# Redesigning a nanobody against a DUF4398 protein

The target is a DUF4398 domain-containing protein from *Marinobacter* sp.

Target sequence: MIKHKSMLYTAGITGIALSIGGCASPGERPDSDLQSAEASLQQAVAADAREYEPVLLNNAQNKVADAKSLIEREKYTEAERLLEQAAVDAQLAGARADTAKARQAVEEINSNIESLRKQMNQDQ

Starting nanobody, numbered sequentially along the chain: QVQLQESGGGLVQAGGSLRLSCAASGSTFTFAYMGWYRQAPGKQRELVAHSKYDGKTFYADSVKGRFTISRDNAKNTVYLQMNSLKPEDTAVYYCNADRETSSGIFYFYWGQGTQVTVSS

Here is the predicted structure of the unmutated complex.
């Protein structure tokens, strides 16, 4: 009986394992990314992005719609990527809308100051 | 429970006119914005026009001067008058509305779409 010899041949070679390579998850339903993208859209709308950045906001809305279609077709990795892009587009739309509102407010203040200066100069 | 129903789409010759209507039902509140988007085959949905409840409007550059948006807040209805139609205006037109709650949360509502086809 040569049972002891067979143990020597096999053990060390298979230790390559690879255990590392097997850890990747092939894609989960991206519910948290969907929630995050929809929350970013709501924040952008609250910042008046429909008035100040309607094209960028529309792009974000389209990406969320496309991602929902991909989720229905179980293409979760593609959906996750679109949702991440949608969140970034919505955040940018909100930030640009805030900047545009601030610029508009400053311009209105400057116009009012100019009108007052003209009135004071007329009195002199 | 909010439903948006578009009407007025169809086939029209280039240079012609159409008037789209979208009525909202299932709502006791005034929408902050009502408007129109369109999607041509193989293209992304794009904003065409919207109307804020206070009368402010926006138009995409491609339709400015040809399209006019209006709304009737009492009927929760938005209209799009489309004049001087071109073949590139061919698309499914979607009604959109949004609402802000007293807690500051926004909700978006979409219609089912109505086809507009402009032939040369």
């Amino acid at each position: 009986m040569i049972k002891h010899k067979s143990m020597l041949y096999t053990a060390g070679i298979t230790g390559i394992a690879l255990s590392i390579g097997g850890c990747a998850s092939p894609g989960e339903r991206p519910d948290s990314d969907l929630q995050s993208a929809e929350a970013s859209l709501q924040q952008a709308v609250a910042a008046d992005a429909r008035e100040y950045e309607p094209v960028l906001l529309n792009n974000a809305q389209n990406k969320v719609a496309d991602a929902k279609s991909l989720i229905e077709r179980e293409k979760y990795t593609e959906a996750e990527r679109l949702l991440e892009q949608a969140a970034v587009d919505a955040q940018l739309a909100g930030a640009r809308a805030d900047t545009a509102k601030a610029r508009q407010a400053v311009e209105e203040i400057n116009s009012n100051i100019e009108s007052l200066r003209k009135q004071m100069n007329q009195d002199q | 429970q909010v439903q948006l129903q578009e009407s007025g789409g169809g086939l029209v010759q280039a240079g012609g006119s159409l008037r789209l209507s979208c009525a909202a039902s299932g709502s006791t509140f005034t929408f902050a914005y009502m408007g129109w988007y369109r999607q041509a085959p193989g293209k992304q949905r794009e904003l065409v026009a919207h109307s804020k409840y206070d009368g402010k409007t926006f138009y995409a550059d491609s339709v400015k001067g040809r399209f006019t948006i209006s709304r009737d807040n009492a009927k929760n209805t938005v209209y799009l008058q489309m004049n001087s139609l071109k073949p590139e205006d061919t698309a499914v037109y979607y009604c959109n509305a949004d609402r802000e709650t007293s807690s500051g949360i926004f909700y978006f509502y979409w219609g089912q779409g109505t086809q507009v086809t402009v032939s040369s």

All structures and binding outcomes here are computed, not measured.

## 1. Tyr33His/Phe108Trp

Problem: The binder's Tyr33, in CDR1, rests against target Arg50, and its Phe108, in CDR3, against target Val45. Should we worry that Tyr33His/Phe108Trp harms binding?

Solution: Yes, binding is predicted to worsen. No reliable pose emerges, and neither substitution can be blamed individually.

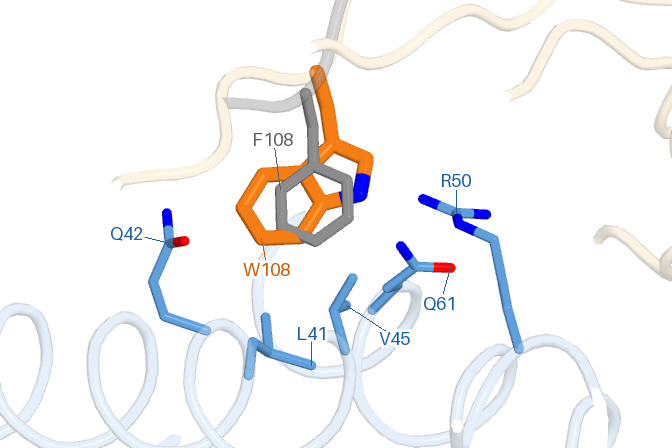
Phe108Trp (old side chain gray, new orange) is shown with target Val45, Arg50 and Gln61 (blue). These views use one predicted model apiece and draw its polar contacts as dashes; some don't hold up in repeat predictions, and the text doesn't count them.

## 2. Phe58Ile/Ala97Pro

Problem: Binder Phe58 (CDR2) touches target Pro54, while binder Ala97 (CDR3) has no steady contact. Does Phe58Ile/Ala97Pro make binding tighter, looser or the same?

Solution: Much looser, the prediction says, with no trustworthy pose. Lost aromatic packing or a backbone strained by proline could be responsible.

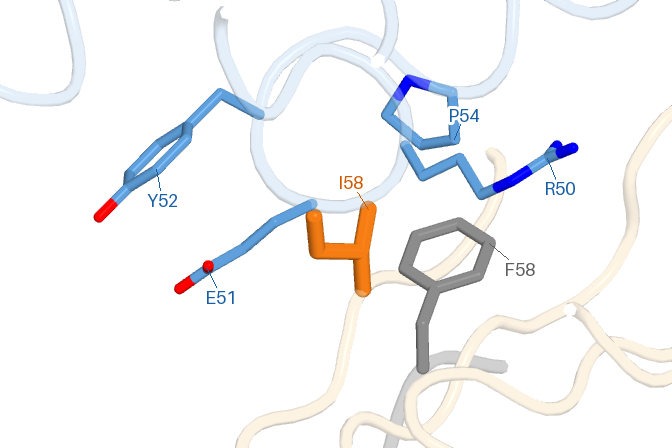
Phe58Ile is shown with target Glu51 and Pro54.

## 3. Tyr33Glu/Phe106Asp

Problem: Binder Tyr33 meets target Arg50. In CDR3, Phe106 covers target Gln42, Val45 and Ala46, with a backbone hydrogen bond to Gln42. Does Tyr33Glu/Phe106Asp leave binding unchanged?

Solution: No, predicted binding falls sharply, and the pose is uncertain. Carboxylates are costly to bury and probably cannot replace the rings' packing, even beside an arginine.

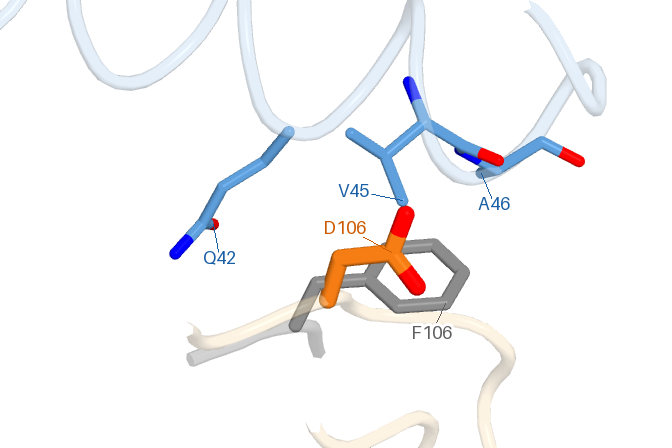
Phe106Asp is overlaid on the earlier pose, beside target Gln42, Val45 and Ala46.

## 4. Ala97Pro

Problem: Binder Ala97, which has no regular target partner, now changes alone. Is Ala97Pro a gain, a loss or neutral?

Solution: A predicted loss, without a dependable pose. Contacts don't explain it, but proline removes a backbone hydrogen-bond donor and may distort the base of CDR3.

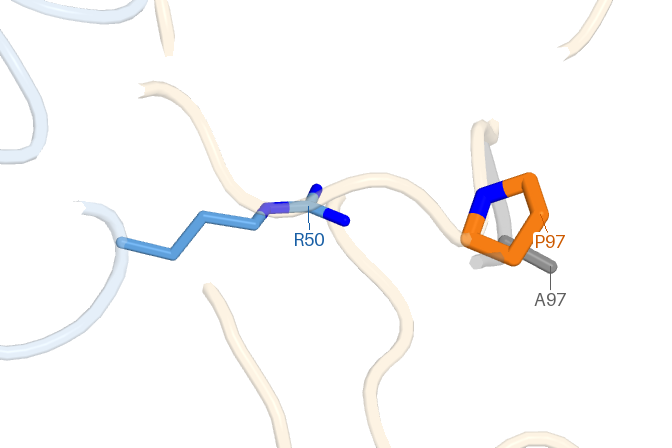
Ala97Pro is overlaid on the earlier pose, near target Arg50.

## 5. Tyr33Phe/Ala97Ser

Problem: Binder Tyr33 leans on target Arg50, and binder Ala97 makes no lasting contact. Is Tyr33Phe/Ala97Ser an improvement or a regression?

Solution: A predicted improvement, and this mutant becomes the running best. Phe33 contacts target Arg50 and Glu51, while Ser97 grazes Arg50. Binder His50 gains packing with target Pro54, and binder Lys52 with target Glu51. Dropping the hydroxyl may let the surfaces settle closer, though this mutant cannot separate the two substitutions.

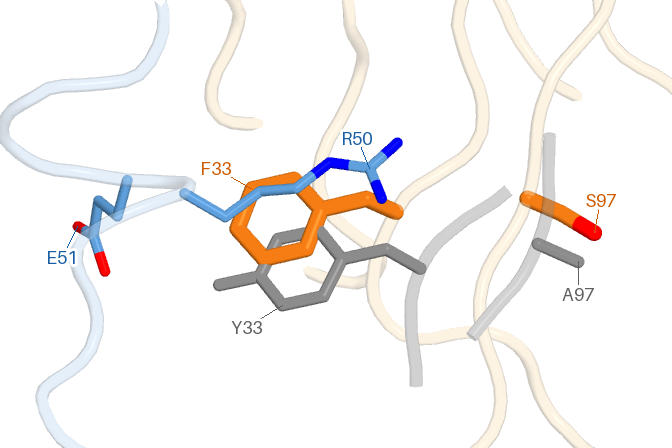
Tyr33Phe/Ala97Ser is shown with target Arg50 and Glu51.

## 6. His50Asp/Phe108Lys

Problem: Binder His50 (CDR2) lies against target Arg50 and Pro54, and binder Phe108 against target Val45. Is His50Asp/Phe108Lys affinity-enhancing, affinity-reducing or neutral?

Solution: It is predicted to be strongly affinity-reducing, and no convincing pose appears. Charged groups again replace rings, plausibly sacrificing packing.

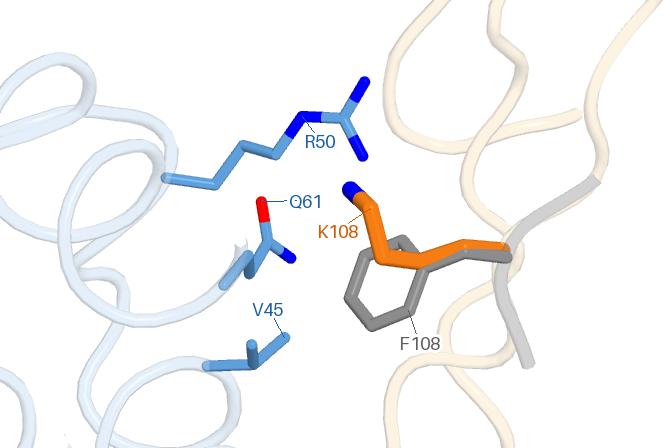
Phe108Lys is overlaid on the earlier pose, with target Val45, Arg50 and Gln61.

## 7. Phe33Tyr

Problem: Binder Phe33 touches target Arg50 and Glu51. Is restoring the hydroxyl with Phe33Tyr cause for concern?

Solution: Yes, binding is expected to weaken. Tyr33 keeps Arg50, but both it and binder Lys52 lose their packing with Glu51, although binder Tyr37 gains a hydrogen bond to target Gln61. With Ser97 held constant, this isolates a preference for phenylalanine, perhaps because the hydroxyl fits poorly.

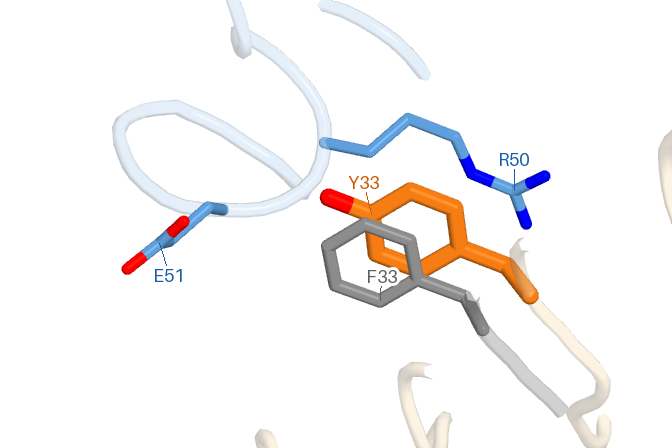
Phe33Tyr is shown with target Arg50 and Glu51.

## 8. Phe33Tyr/Phe106Tyr

Problem: Binder Phe33 meets target Arg50 and Glu51, and binder Phe106 spans target Gln42, Val45 and Ala46. What is the verdict on Phe33Tyr/Phe106Tyr: tighter, looser or the same?

Solution: Looser, as modelled. Tyr33 loses Glu51, and Tyr106 keeps the backbone bond to Gln42 but packs only against Val45. Binder Tyr37 gains a hydrogen bond to target Arg50. Phe33Tyr alone could explain the decline.

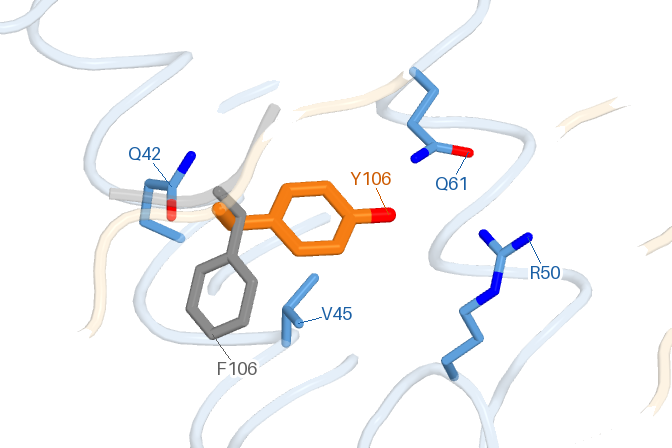
Phe106Tyr is shown with target Gln42 and Val45, the old binder overlaid on the new pose.

## 9. Phe33Pro/Lys52Arg

Problem: Binder Phe33 contacts target Arg50 and Glu51, and binder Lys52 (CDR2) forms a salt bridge with that glutamate. Does binding stay the same with Phe33Pro/Lys52Arg?

Solution: No, computed binding drops steeply, leaving no reliable pose. Arginine preserves the charge, so proline is the likelier, though unproven, culprit.

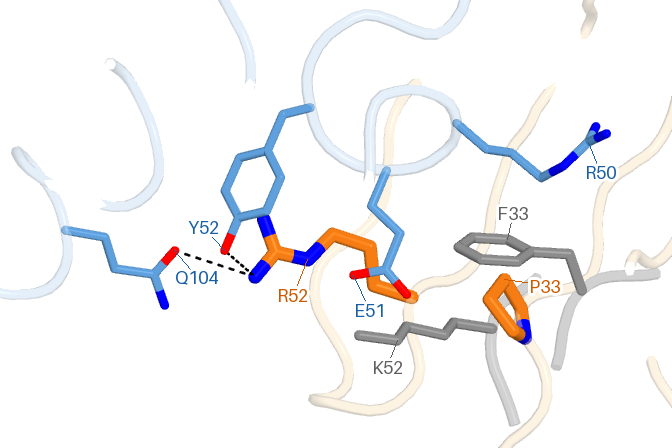
Phe33Pro/Lys52Arg is shown with target Arg50, Glu51 and Tyr52.

## 10. Phe33Ser/Gly104Ala

Problem: Binder Phe33 sits against target Arg50 and Glu51, while Gly104 in CDR3 brushes target Gln42. Should Phe33Ser/Gly104Ala be labelled gain, loss or neutral?

Solution: A large predicted loss, with the pose unresolved. Serine is probably too small to replace the ring, and alanine may also restrict the loop.

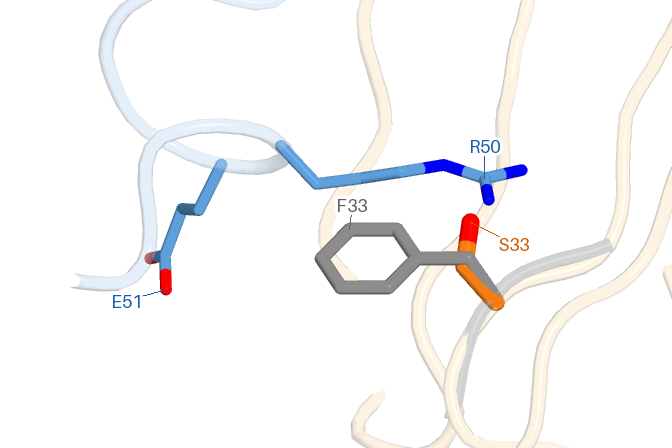
Phe33Ser is overlaid on the earlier pose, beside target Arg50 and Glu51.

## 11. Ile105Thr/Phe106Leu

Problem: In CDR3, Ile105 skims target Gln42, and Phe106 covers target Gln42, Val45 and Ala46. Does Ile105Thr/Phe106Leu improve on the running best or regress?

Solution: It regresses badly in the prediction. Thr105 has no steady contact, and Leu106 loses Ala46 and the backbone bond to Gln42. These losses may outweigh a new hydrogen bond from binder Tyr37 to target Arg50.

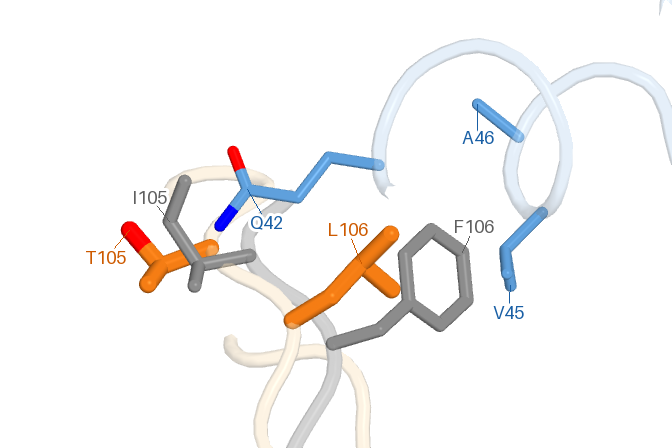
Ile105Thr/Phe106Leu is shown with target Gln42, Val45 and Ala46.

## 12. Phe33Trp/Ile105Thr

Problem: Binder Phe33 presses on target Arg50 and Glu51, while binder Ile105 just reaches target Gln42. Does Phe33Trp/Ile105Thr enhance affinity, reduce it or neither?

Solution: It reduces predicted affinity. Both positions keep their contacts, but binder His50 and Lys52 lose packing with target Pro54 and Glu51, respectively. The bulkier ring may push CDR2 away.

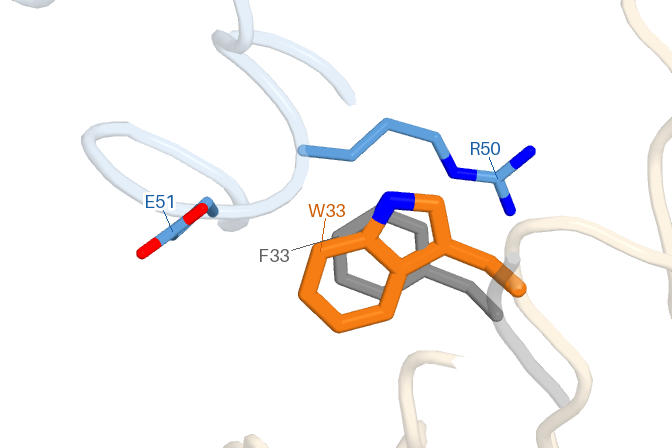
Phe33Trp is shown with target Arg50 and Glu51.

## 13. Ala32Arg

Problem: Binder Ala32, in CDR1, has no consistent target contact. Should we fear that Ala32Arg wrecks binding?

Solution: No, it is predicted to enhance binding, and it joins the running best. Arg32 has no steady partner either, so direct contacts don't explain the gain. The binder does appear to sit differently, with its Phe108 now beside target Asn58 and Gln61.

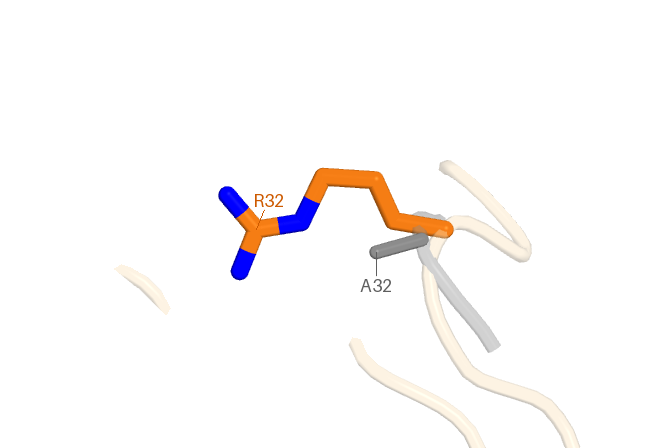
Ala32Arg is shown with the old binder overlaid on the new pose and no target residue close enough to draw.

## 14. Phe58Tyr/Phe108Pro

Problem: Binder Phe58 now grazes target Glu51. Binder Phe108 rests on target Asn58 and Gln61, with a backbone hydrogen bond to target Asn62. Is Phe58Tyr/Phe108Pro tighter, looser or the same?

Solution: Far looser, by prediction, and without a credible pose. Proline lacks both an aromatic ring and a backbone NH, making it the likelier cause.

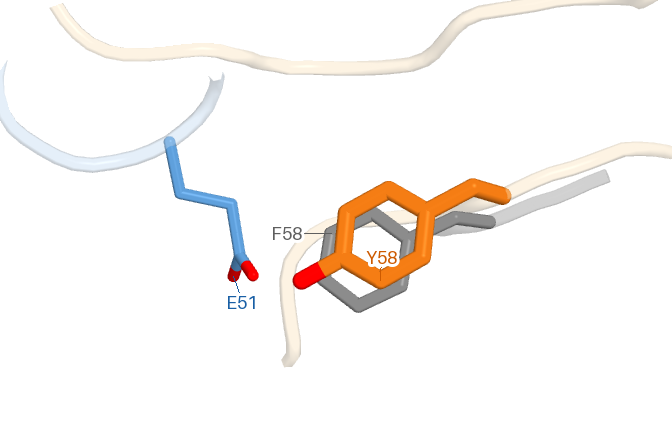
Phe58Tyr is overlaid on the earlier pose, near target Glu51.

## 15. Asn96Ala/Ser103Ala

Problem: In CDR3, Asn96 hydrogen-bonds to target Asn58, and Ser103 lightly touches target Glu72. Does Asn96Ala/Ser103Ala leave binding unchanged?

Solution: No, modelled binding falls a long way. Ala103 still brushes Glu72, but Ala96 loses the hydrogen bond, the pose shifts, and binder Phe33 leaves target Arg50. That bond may help position the whole interface.

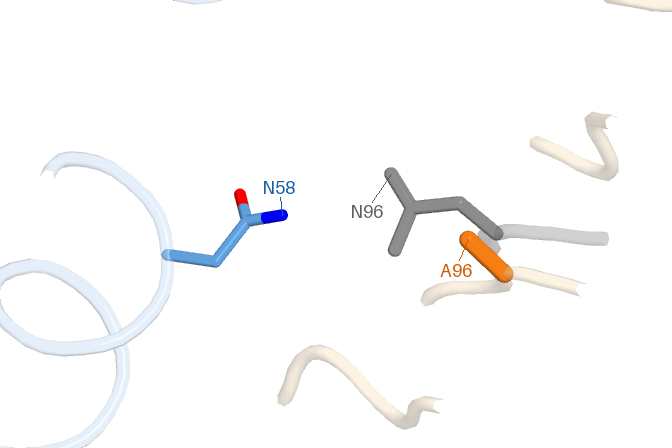
Asn96Ala is shown with target Asn58.

## 16. Phe33Leu

Problem: Binder Phe33 lies against target Arg50. Is Phe33Leu a gain, a loss or neutral?

Solution: A large computed loss, with no dependable pose. Hydrophobicity alone seems insufficient, and a flat aromatic face probably suits the arginine better than a branched chain does.

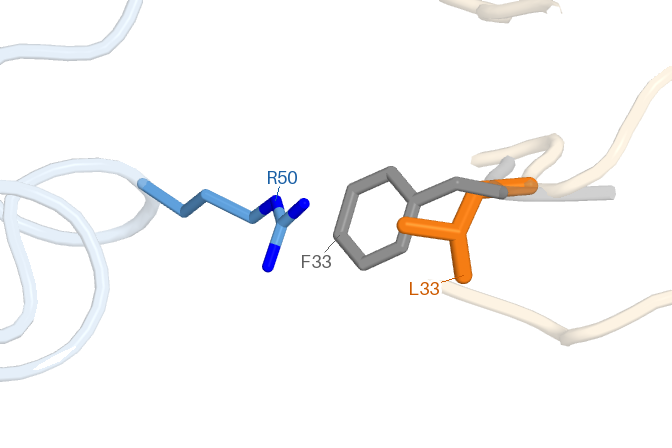
Phe33Leu is overlaid on the earlier pose, beside target Arg50.

## 17. Phe58Lys/Phe108Tyr

Problem: Binder Phe58 hardly reaches target Glu51, while binder Phe108 engages target Asn58, Gln61 and Asn62. Is Phe58Lys/Phe108Tyr an improvement or a regression over the running best?

Solution: A predicted improvement, and both substitutions are kept. Lys58 forms a salt bridge with Glu51, while Tyr108 preserves the packing and backbone bond. The new charge pair is the likely reason, though neither substitution is tested alone.

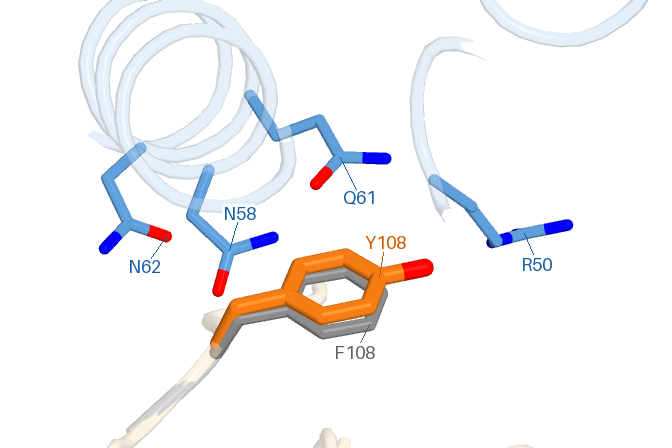
Phe108Tyr is shown with target Asn58, Gln61 and Asn62.

## What this target wants

The overall best carries Ala32Arg/Tyr33Phe/Phe58Lys/Ala97Ser/Phe108Tyr and is predicted to bind far better than the starting nanobody, with a confidently modelled interface.

Final sequence: QVQLQESGGGLVQAGGSLRLSCAASGSTFTFRFMGWYRQAPGKQRELVAHSKYDGKTKYADSVKGRFTISRDNAKNTVYLQMNSLKPEDTAVYYCNSDRETSSGIFYYYWGQGTQVTVSS

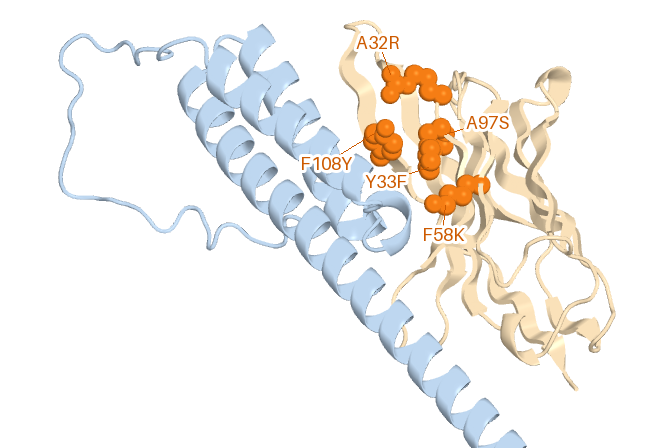
The final complex shows the target in pale blue, the binder in pale orange and the substituted side chains as orange spheres.

Around target Arg50 and Glu51, the predictions favor phenylalanine at binder position 33 and, probably, a positive charge at 58. They also favor binder Arg32, for reasons that remain unclear.

Along the target helix, they favor a hydrogen-bonding side chain at binder position 96 facing target Asn58, and an aromatic at 108 against target Asn58 and Gln61. Binder Ile105 and Tyr107 extend the packing around target Ala65. The framework contributes too, with Tyr37 and Trp110 covering target Pro54 and Gln44 hydrogen-bonding to target Glu53.

The predictions disfavor proline at binder position 97, and leucine or tyrosine in place of Phe33. Paired substitutions also caution against other replacements at 33, proline or lysine at 108, and removing the rings at 50 or 106. A new charge looks most promising where it replaces a marginal contact and meets an opposite charge.